An antibody Fv against a VapC family toxin

The starting design was an antibody Fv modelled against helices and neighbouring loops of a VapC family toxin, from a type II toxin-antitoxin system of the Rhizobium/Agrobacterium group. All structures and binding outcomes here were computed, not measured.

Target sequence: MTLVIDASITASWLLPDEQSAGGQAWFTKTLRQGAAVPAIWQYEVRNILRICEKRGRLGPVGIVKALETLASLPIVTASMEGWDHIMWLSARHTLTIYDAAYLELALRVDGQLATFDRALAAAAQANGVLACV

Starting design: VH: QITLKESGPTLVKPTQTLTLTCSFSGFSLDEPLVIVGWIRQPPGKALEWLALIASTNVKAHTTSLKTRLTISKDTSKNQVVLTMTNMDPVDTATYYCARNPGGLNVFVMAFAIWGQGTTVTVSS VL: ELVLTQPPSVSAAPGQKVTISCSGSSSDVRYLGVSWYQQLPGTAPKLLIYDNDERPSGIPDRFSGSKSGTSATLGITGLQTGDEADYYCGTFDYRHNTYVFGGGTELTVL

Structure prediction before any mutation:
Amino acid sequence: MTLVIDASITASWLLPDEQSAGGQAWFTKTLRQGAAVPAIWQYEVRNILRICEKRGRLGPVGIVKALETLASLPIVTASMEGWDHIMWLSARHTLTIYDAAYLELALRVDGQLATFDRALAAAAQANGVLACV
Amino acid sequence: QITLKESGPTLVKPTQTLTLTCSFSGFSLDEPLVIVGWIRQPPGKALEWLALIASTNVKAHTTSLKTRLTISKDTSKNQVVLTMTNMDPVDTATYYCARNPGGLNVFVMAFAIWGQGTTVTVSS
Amino acid sequence: ELVLTQPPSVSAAPGQKVTISCSGSSSDVRYLGVSWYQQLPGTAPKLLIYDNDERPSGIPDRFSGSKSGTSATLGITGLQTGDEADYYCGTFDYRHNTYVFGGGTELTVL
Repeated sequence: MTLVIDASITASWLLPDEQSAGGQAWFTKTLRQGAAVPAIWQYEVRNILRICEKRGRLGPVGIVKALETLASLPIVTASMEGWDHIMWLSARHTLTIYDAAYLELALRVDGQLATFDRALAAAAQANGVLACV
Repeated sequence: QITLKESGPTLVKPTQTLTLTCSFSGFSLDEPLVIVGWIRQPPGKALEWLALIASTNVKAHTTSLKTRLTISKDTSKNQVVLTMTNMDPVDTATYYCARNPGGLNVFVMAFAIWGQGTTVTVSS
Repeated sequence: ELVLTQPPSVSAAPGQKVTISCSGSSSDVRYLGVSWYQQLPGTAPKLLIYDNDERPSGIPDRFSGSKSGTSATLGITGLQTGDEADYYCGTFDYRHNTYVFGGGTELTVL
């Protein structure tokens, strides 16, 4: 079953101060079976790193380590499709377009979505695609 | 086999600029996950980290000496260069270059492979 | 800025076990990978442990590392006279973008 991960899950692997048992479980599962992400994930993750740098949580060497970690993981970026469905999911569940893209991908690939975002998790559960460790 | 060797002057006068070269073999700074750093040790004292440079050209410097230190690399020559301005007798030390562990699929922030060190005396 | 504090010296008899502590000045150490280095007299340092408990190839398993909270520990079992050396902990402080060594611990084998 295809695993879809979002930026909140990914950040728990890249930021030393966000490590958790739940995040580590998702890291192990991703290493074992891989994961899929929408194209926006690439920007969201890098933006998280830039914001952390601006706030003094992470310096330039930490950015390099985070990006090398991402490059080493079996994560595949899916093509952006289903814009009508993304718009509908966004309206139906009061999600940002960015969050709706993750949910749409999980539905389109008949997969499961892992997230720490409560609103996105609730929408994934309502659609029967919320991942469990 | 990975090796590193420090070279440069062994005696400098106060206020002069020190330039040390780390020459290495068995790896390239084109490789991902590579970091080379400089560490010094005054006689009878603890190790003091000075600076590092990653294969991506990202750099870090110890805060107390940041304005005096410059680190650079020349990938075609397999060299990393440290420059330290305004030398003082308290900077008398053995200077080492070292790199992080190799042969791993992860980025490790530790110094695994060291040169033999070069002793620099700062005296008037 | 992060400071790593080690005892100045420790001693133990041959064949015994010794531990060396490394205490961080900041809770950030909970999330950092701590490394341990051995420096024999007149030689360059040698990496013994990285990422709290990992041994590089060629380091015997009588050297071990662990971390609890903001304190890391190097353990040496089956102590030998050849283990007389200075031992340093170190870590990379990602917040300040700097590497930090502890002050060093002199191990005497009596």

Binder residues carry the label VH or VL and are numbered sequentially along each chain. Target Val61 lay at the centre, surrounded by VH Val58, VH Met109, VL Phe92 and VL Asn97. Farther along that helix, VH Phe107 lay against target Val64 and Lys65, and VH Leu33 met target Glu68. VL Tyr94 made a backbone hydrogen bond with target Gly59, while VL Tyr31 covered target Pro16 and Asp17. Each variant was compared with the incumbent, the best design up to that point.

With VH V58I, in CDR-H2, computed binding went down sharply. The valine had nestled against target Pro60, Val61 and Val64, whereas the variant could not be placed reliably. This spot probably had little room for an extra carbon.

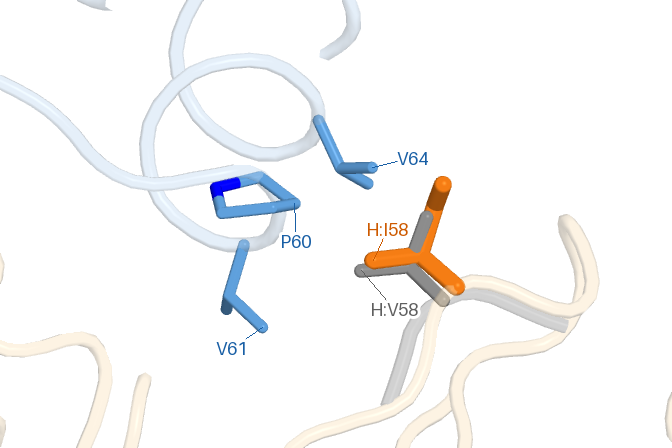
VH V58I is shown with the old side chain in gray, the new in orange, and target Pro60, Val61 and Val64 in blue. These views use one predicted model apiece and draw its polar contacts as dashes; only those that persist from model to model count as bonds in the text.

VH M109L, in CDR-H3, ranked about the same. Methionine had rested on target Val61, but leucine only grazed it and Lys65. The binder shifted, gaining hydrogen bonds to target Glu68 and losing one to Lys65, perhaps an even trade. Methionine stayed.

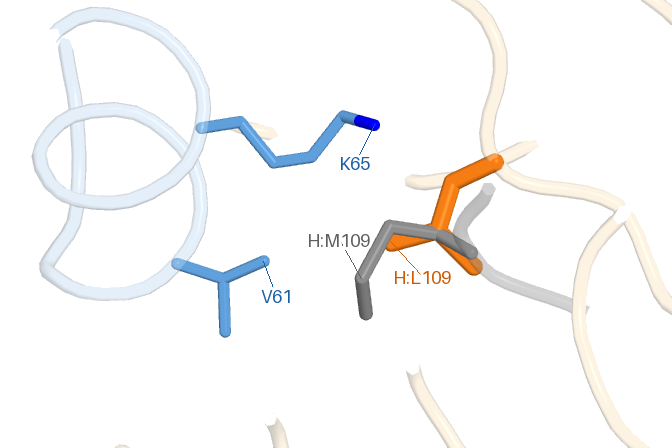
VH M109L is shown with target Val61 and Lys65.

For VH P32R, in CDR-H1, predicted affinity was higher. Proline had scarcely reached target Glu68, while arginine formed a salt bridge with it. Pairing a long, positive side chain with this carboxylate plausibly supplied the gain, and the variant became the incumbent.

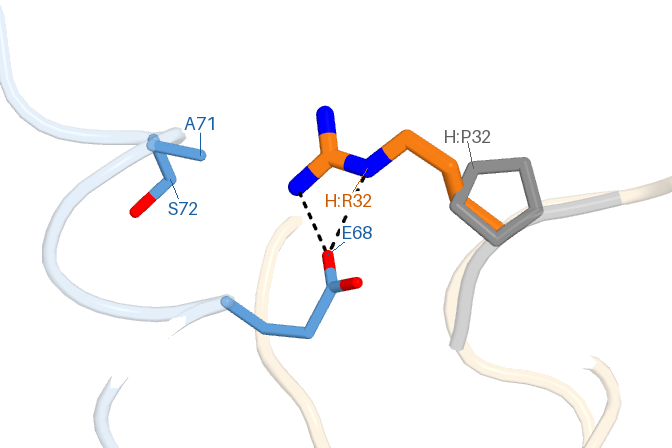
VH P32R appears beside target Glu68, Ala71 and Ser72.

VH F107E, in CDR-H3, was computed to be unfavorable. The ring's packing against target Lys65 gave way to a hydrogen bond from the glutamate's backbone. No salt bridge appeared, so the new charge probably offered little in return for the lost aromatic surface.

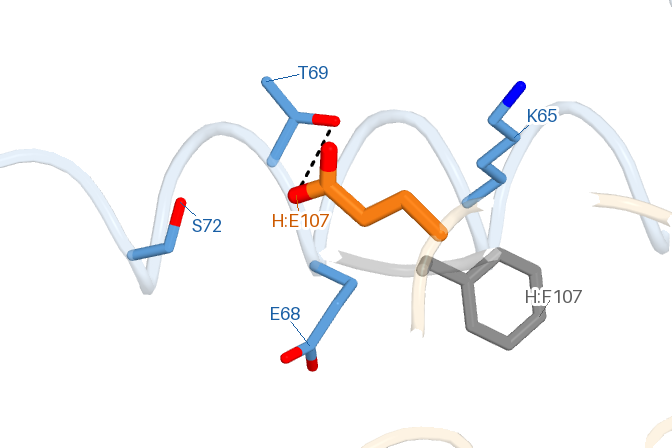
VH F107E is drawn with target Lys65, Glu68, Thr69 and Ser72.

The modelled interface deteriorated with VL F92L, in CDR-L3. Both side chains contacted target Val61, but the binder moved, and VH Met109 lost target Val61 while VL Tyr31 lost target Asp17. The larger ring may have helped set the Fv's orientation.

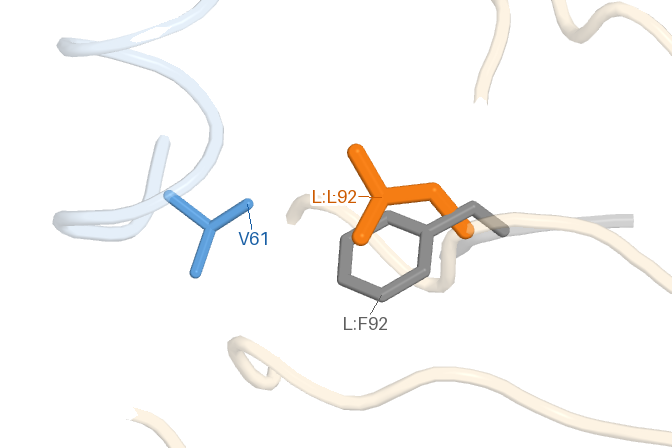
VL F92L is shown next to target Val61.

VL R95K, in the same loop, left computed binding essentially unchanged. Arginine had brushed target Gly56, Arg57 and Gly59, and lysine settled against Arg57. This firmer contact, with the same charge, brought no evident benefit, so arginine remained.

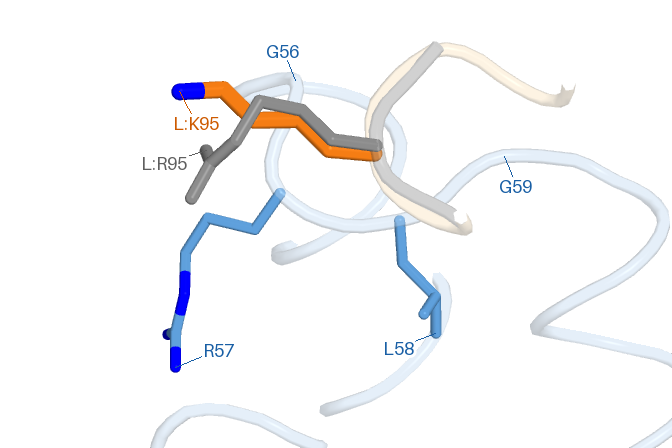
VL R95K appears with target Gly56, Arg57, Leu58 and Gly59.

With VH V106P, in CDR-H3, the modelled interface improved. Valine had lacked a consistent partner, whereas proline lay against target Thr69 and hydrogen-bonded through its backbone to target Lys65. Other contacts rearranged, with VH Arg32 trading its salt bridge for packing and a hydrogen bond at target Ala71. Proline restricts the backbone and may have held the loop in a suitable shape. The change was carried forward.

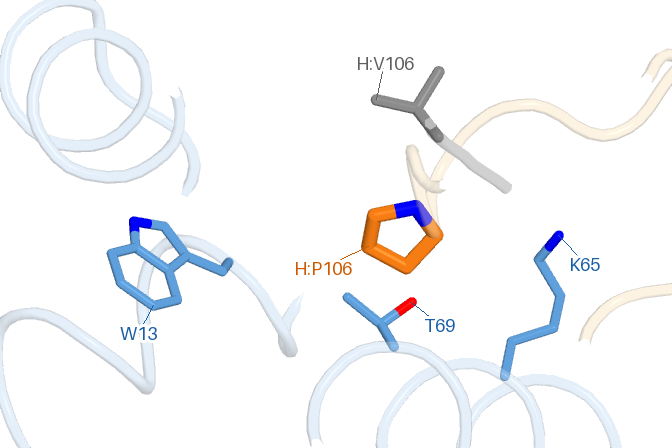
VH V106P is shown with target Trp13, Lys65 and Thr69, the old binder superimposed on the new pose.

Next door, VH F107N ranked far worse. In the new incumbent, phenylalanine spread across target Trp13, Leu14, Leu15, Pro16 and Gln19, of which asparagine only skimmed Trp13 and Gln19. VH Arg32 also lost target Ala71. A small polar amide was probably a poor match for this largely hydrophobic patch.

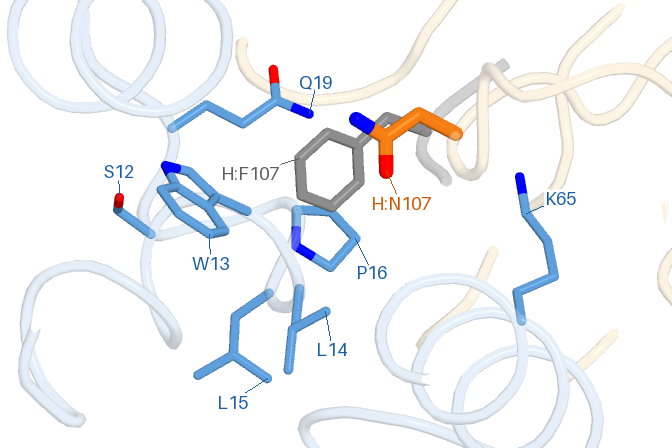
VH F107N is drawn with target residues including Trp13, Leu14, Leu15, Pro16 and Gln19.

For VL Y31K, in CDR-L1, predicted affinity was lower. Lysine preserved tyrosine's packing on target Pro16 and Asp17 and its backbone hydrogen bond to target Gln19, although VH Pro106 lost its bond to target Lys65. The local contacts did not explain the decline.

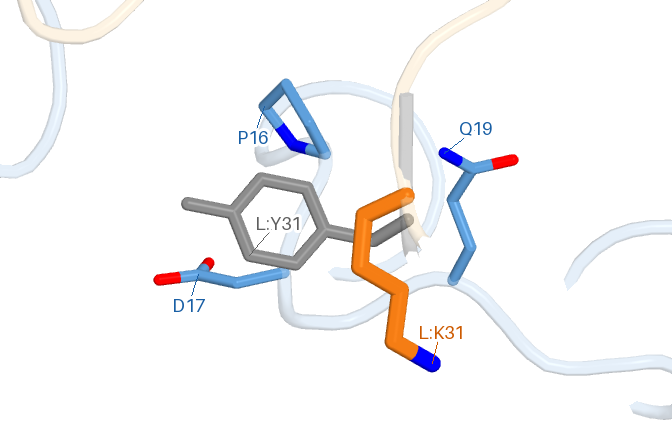
VL Y31K appears beside target Pro16, Asp17 and Gln19.

At the same position, VL Y31R was computed to be strongly unfavorable. Arginine still covered target Pro16 and Asp17, but the hydrogen bond now went to the backbone of target Gln19, and VH Leu104 lost its bond to target Thr69. Both variants suggested that a flat ring suited the target's proline better than a flexible, positive chain.

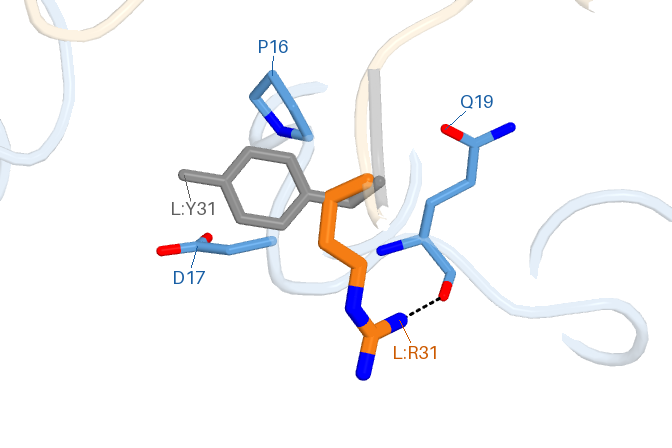
VL Y31R is shown with target Pro16, Asp17 and Gln19.

VH R32K ranked level with the incumbent. Lysine kept the packing on target Glu68 but gave up arginine's contacts with target Ala71. Either long, positive side chain apparently sufficed near the glutamate, and arginine was retained.

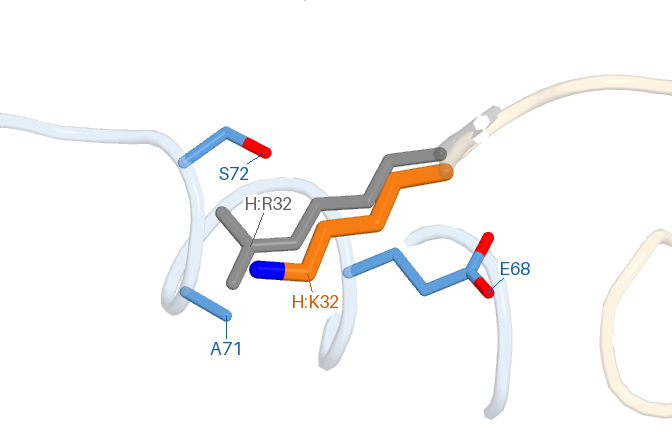
VH R32K is drawn with target Glu68, Ala71 and Ser72.

VL N97Y, in CDR-L3, sent computed binding steeply down. Asparagine had fitted against target Pro60 and Val61 and hydrogen-bonded to the latter's backbone. With tyrosine, no dependable binding arrangement emerged. The small amide may have been particularly suited to the exposed backbone at the start of this helix.

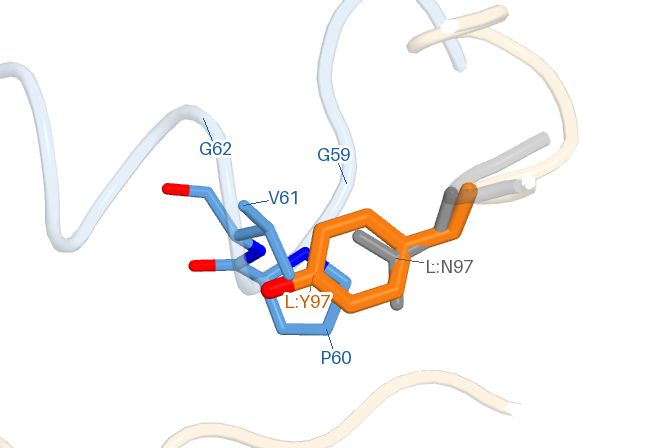
VL N97Y is overlaid on the earlier design's pose, with target Gly59, Pro60, Val61 and Gly62.

With VL Y94F, also in CDR-L3, predicted affinity held steady. Both rings contacted target Pro16, Leu58 and Gly62, and the bond between the binder's backbone and that of target Gly59 survived. VH Pro106 lost its bond to target Lys65 without evident cost. The hydroxyl seemed dispensable, though tyrosine stayed.

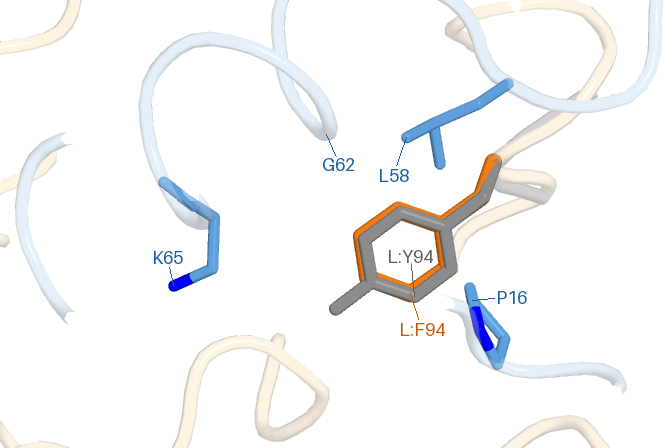
VL Y94F appears with target Pro16, Leu58, Gly62 and Lys65.

The modelled interface deteriorated greatly with VL R95Y. Tyrosine lay against target Arg57, as arginine did in the incumbent. The bond from VH Pro106 to target Lys65 disappeared, but the previous variant had tolerated that loss, so the contacts left this result unexplained.

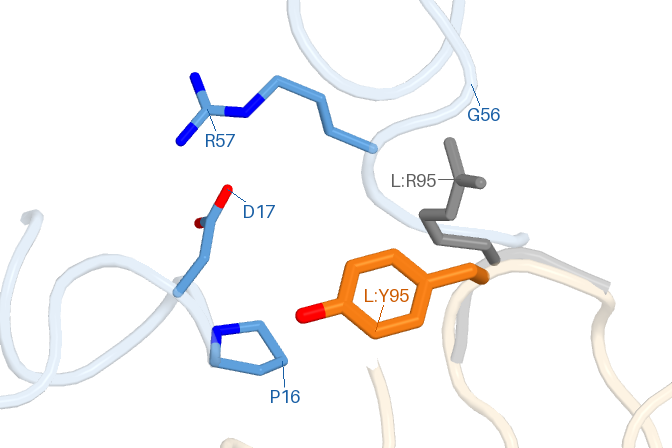
VL R95Y is shown with target Pro16, Asp17, Gly56 and Arg57.

VL N97P ranked far worse. Where asparagine had held target Pro60 and Val61, the proline variant had no trustworthy placement. Proline lacks the side-chain amide and constrains the loop, so, like tyrosine, it probably could not reproduce the hydrogen bond to the target's backbone.

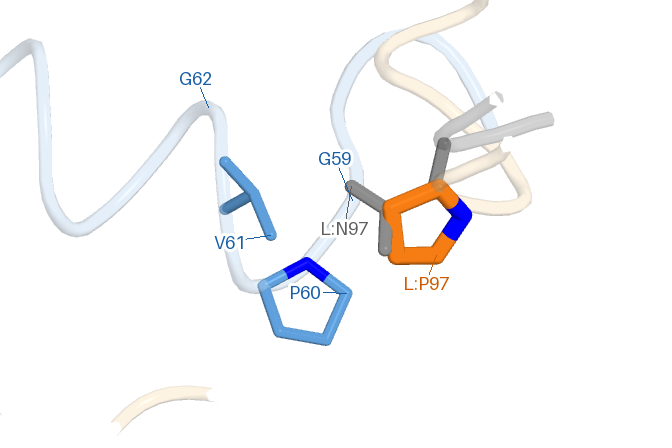
VL N97P is overlaid on the earlier design's pose, with target Gly59, Pro60, Val61 and Gly62.

With VH L33G, in CDR-H1, computed binding went up. Leucine had contacted target Lys65 and Glu68, with a backbone hydrogen bond to the latter, while glycine hardly reached Glu68. Several other contacts went too, but VH Pro106 gained target Phe27 and VL Asn97 gained target Gly59. Less bulk or more flexibility may have let the other loops settle. This variant became the incumbent.

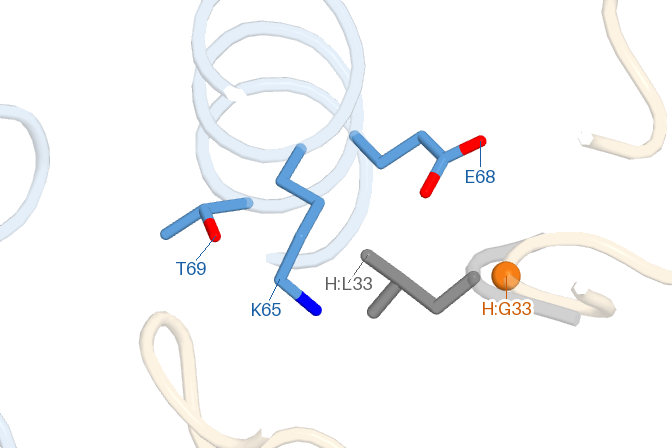
VH L33G is drawn with target Lys65, Glu68 and Thr69.

The best design overall thus carried VH P32R, VH V106P and VH L33G. It ranked far better than the start, and its interface was predicted with confidence.

Final design: VH: QITLKESGPTLVKPTQTLTLTCSFSGFSLDERGVIVGWIRQPPGKALEWLALIASTNVKAHTTSLKTRLTISKDTSKNQVVLTMTNMDPVDTATYYCARNPGGLNPFVMAFAIWGQGTTVTVSS VL: ELVLTQPPSVSAAPGQKVTISCSGSSSDVRYLGVSWYQQLPGTAPKLLIYDNDERPSGIPDRFSGSKSGTSATLGITGLQTGDEADYYCGTFDYRHNTYVFGGGTELTVL

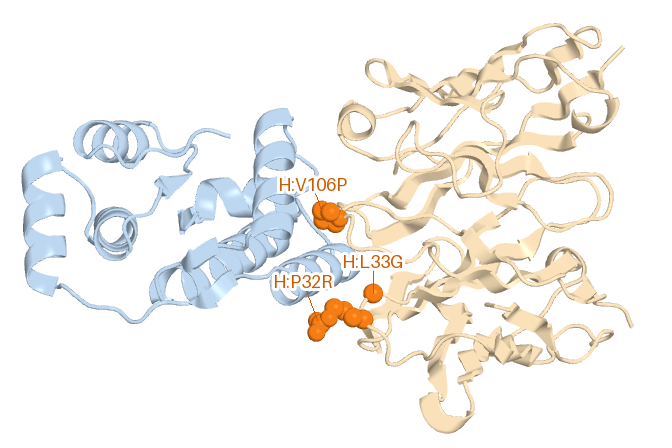
The whole final complex is shown with the target in pale blue, the binder in pale orange and the side chains that differ from the start as orange spheres.

For this target, the predictions favored a close fit around its Pro60 and Val61, supplied by a compact valine at VH 58, a hydrogen-bonding asparagine at VL 97 and a phenylalanine at VL 92. Along the target's stretch from Trp13 to Gln19, they favored aromatic rings at VH 107 and VL 31, and accepted either tyrosine or phenylalanine at VL 94. Near target Glu68 and Thr69, they preferred a long, positive side chain at VH 32, glycine at VH 33 and proline at VH 106. They argued against extra bulk at VH 58, polar or charged replacements for the rings at VH 107 and VL 31, tyrosine in place of a basic residue at VL 95, and tyrosine or proline at VL 97.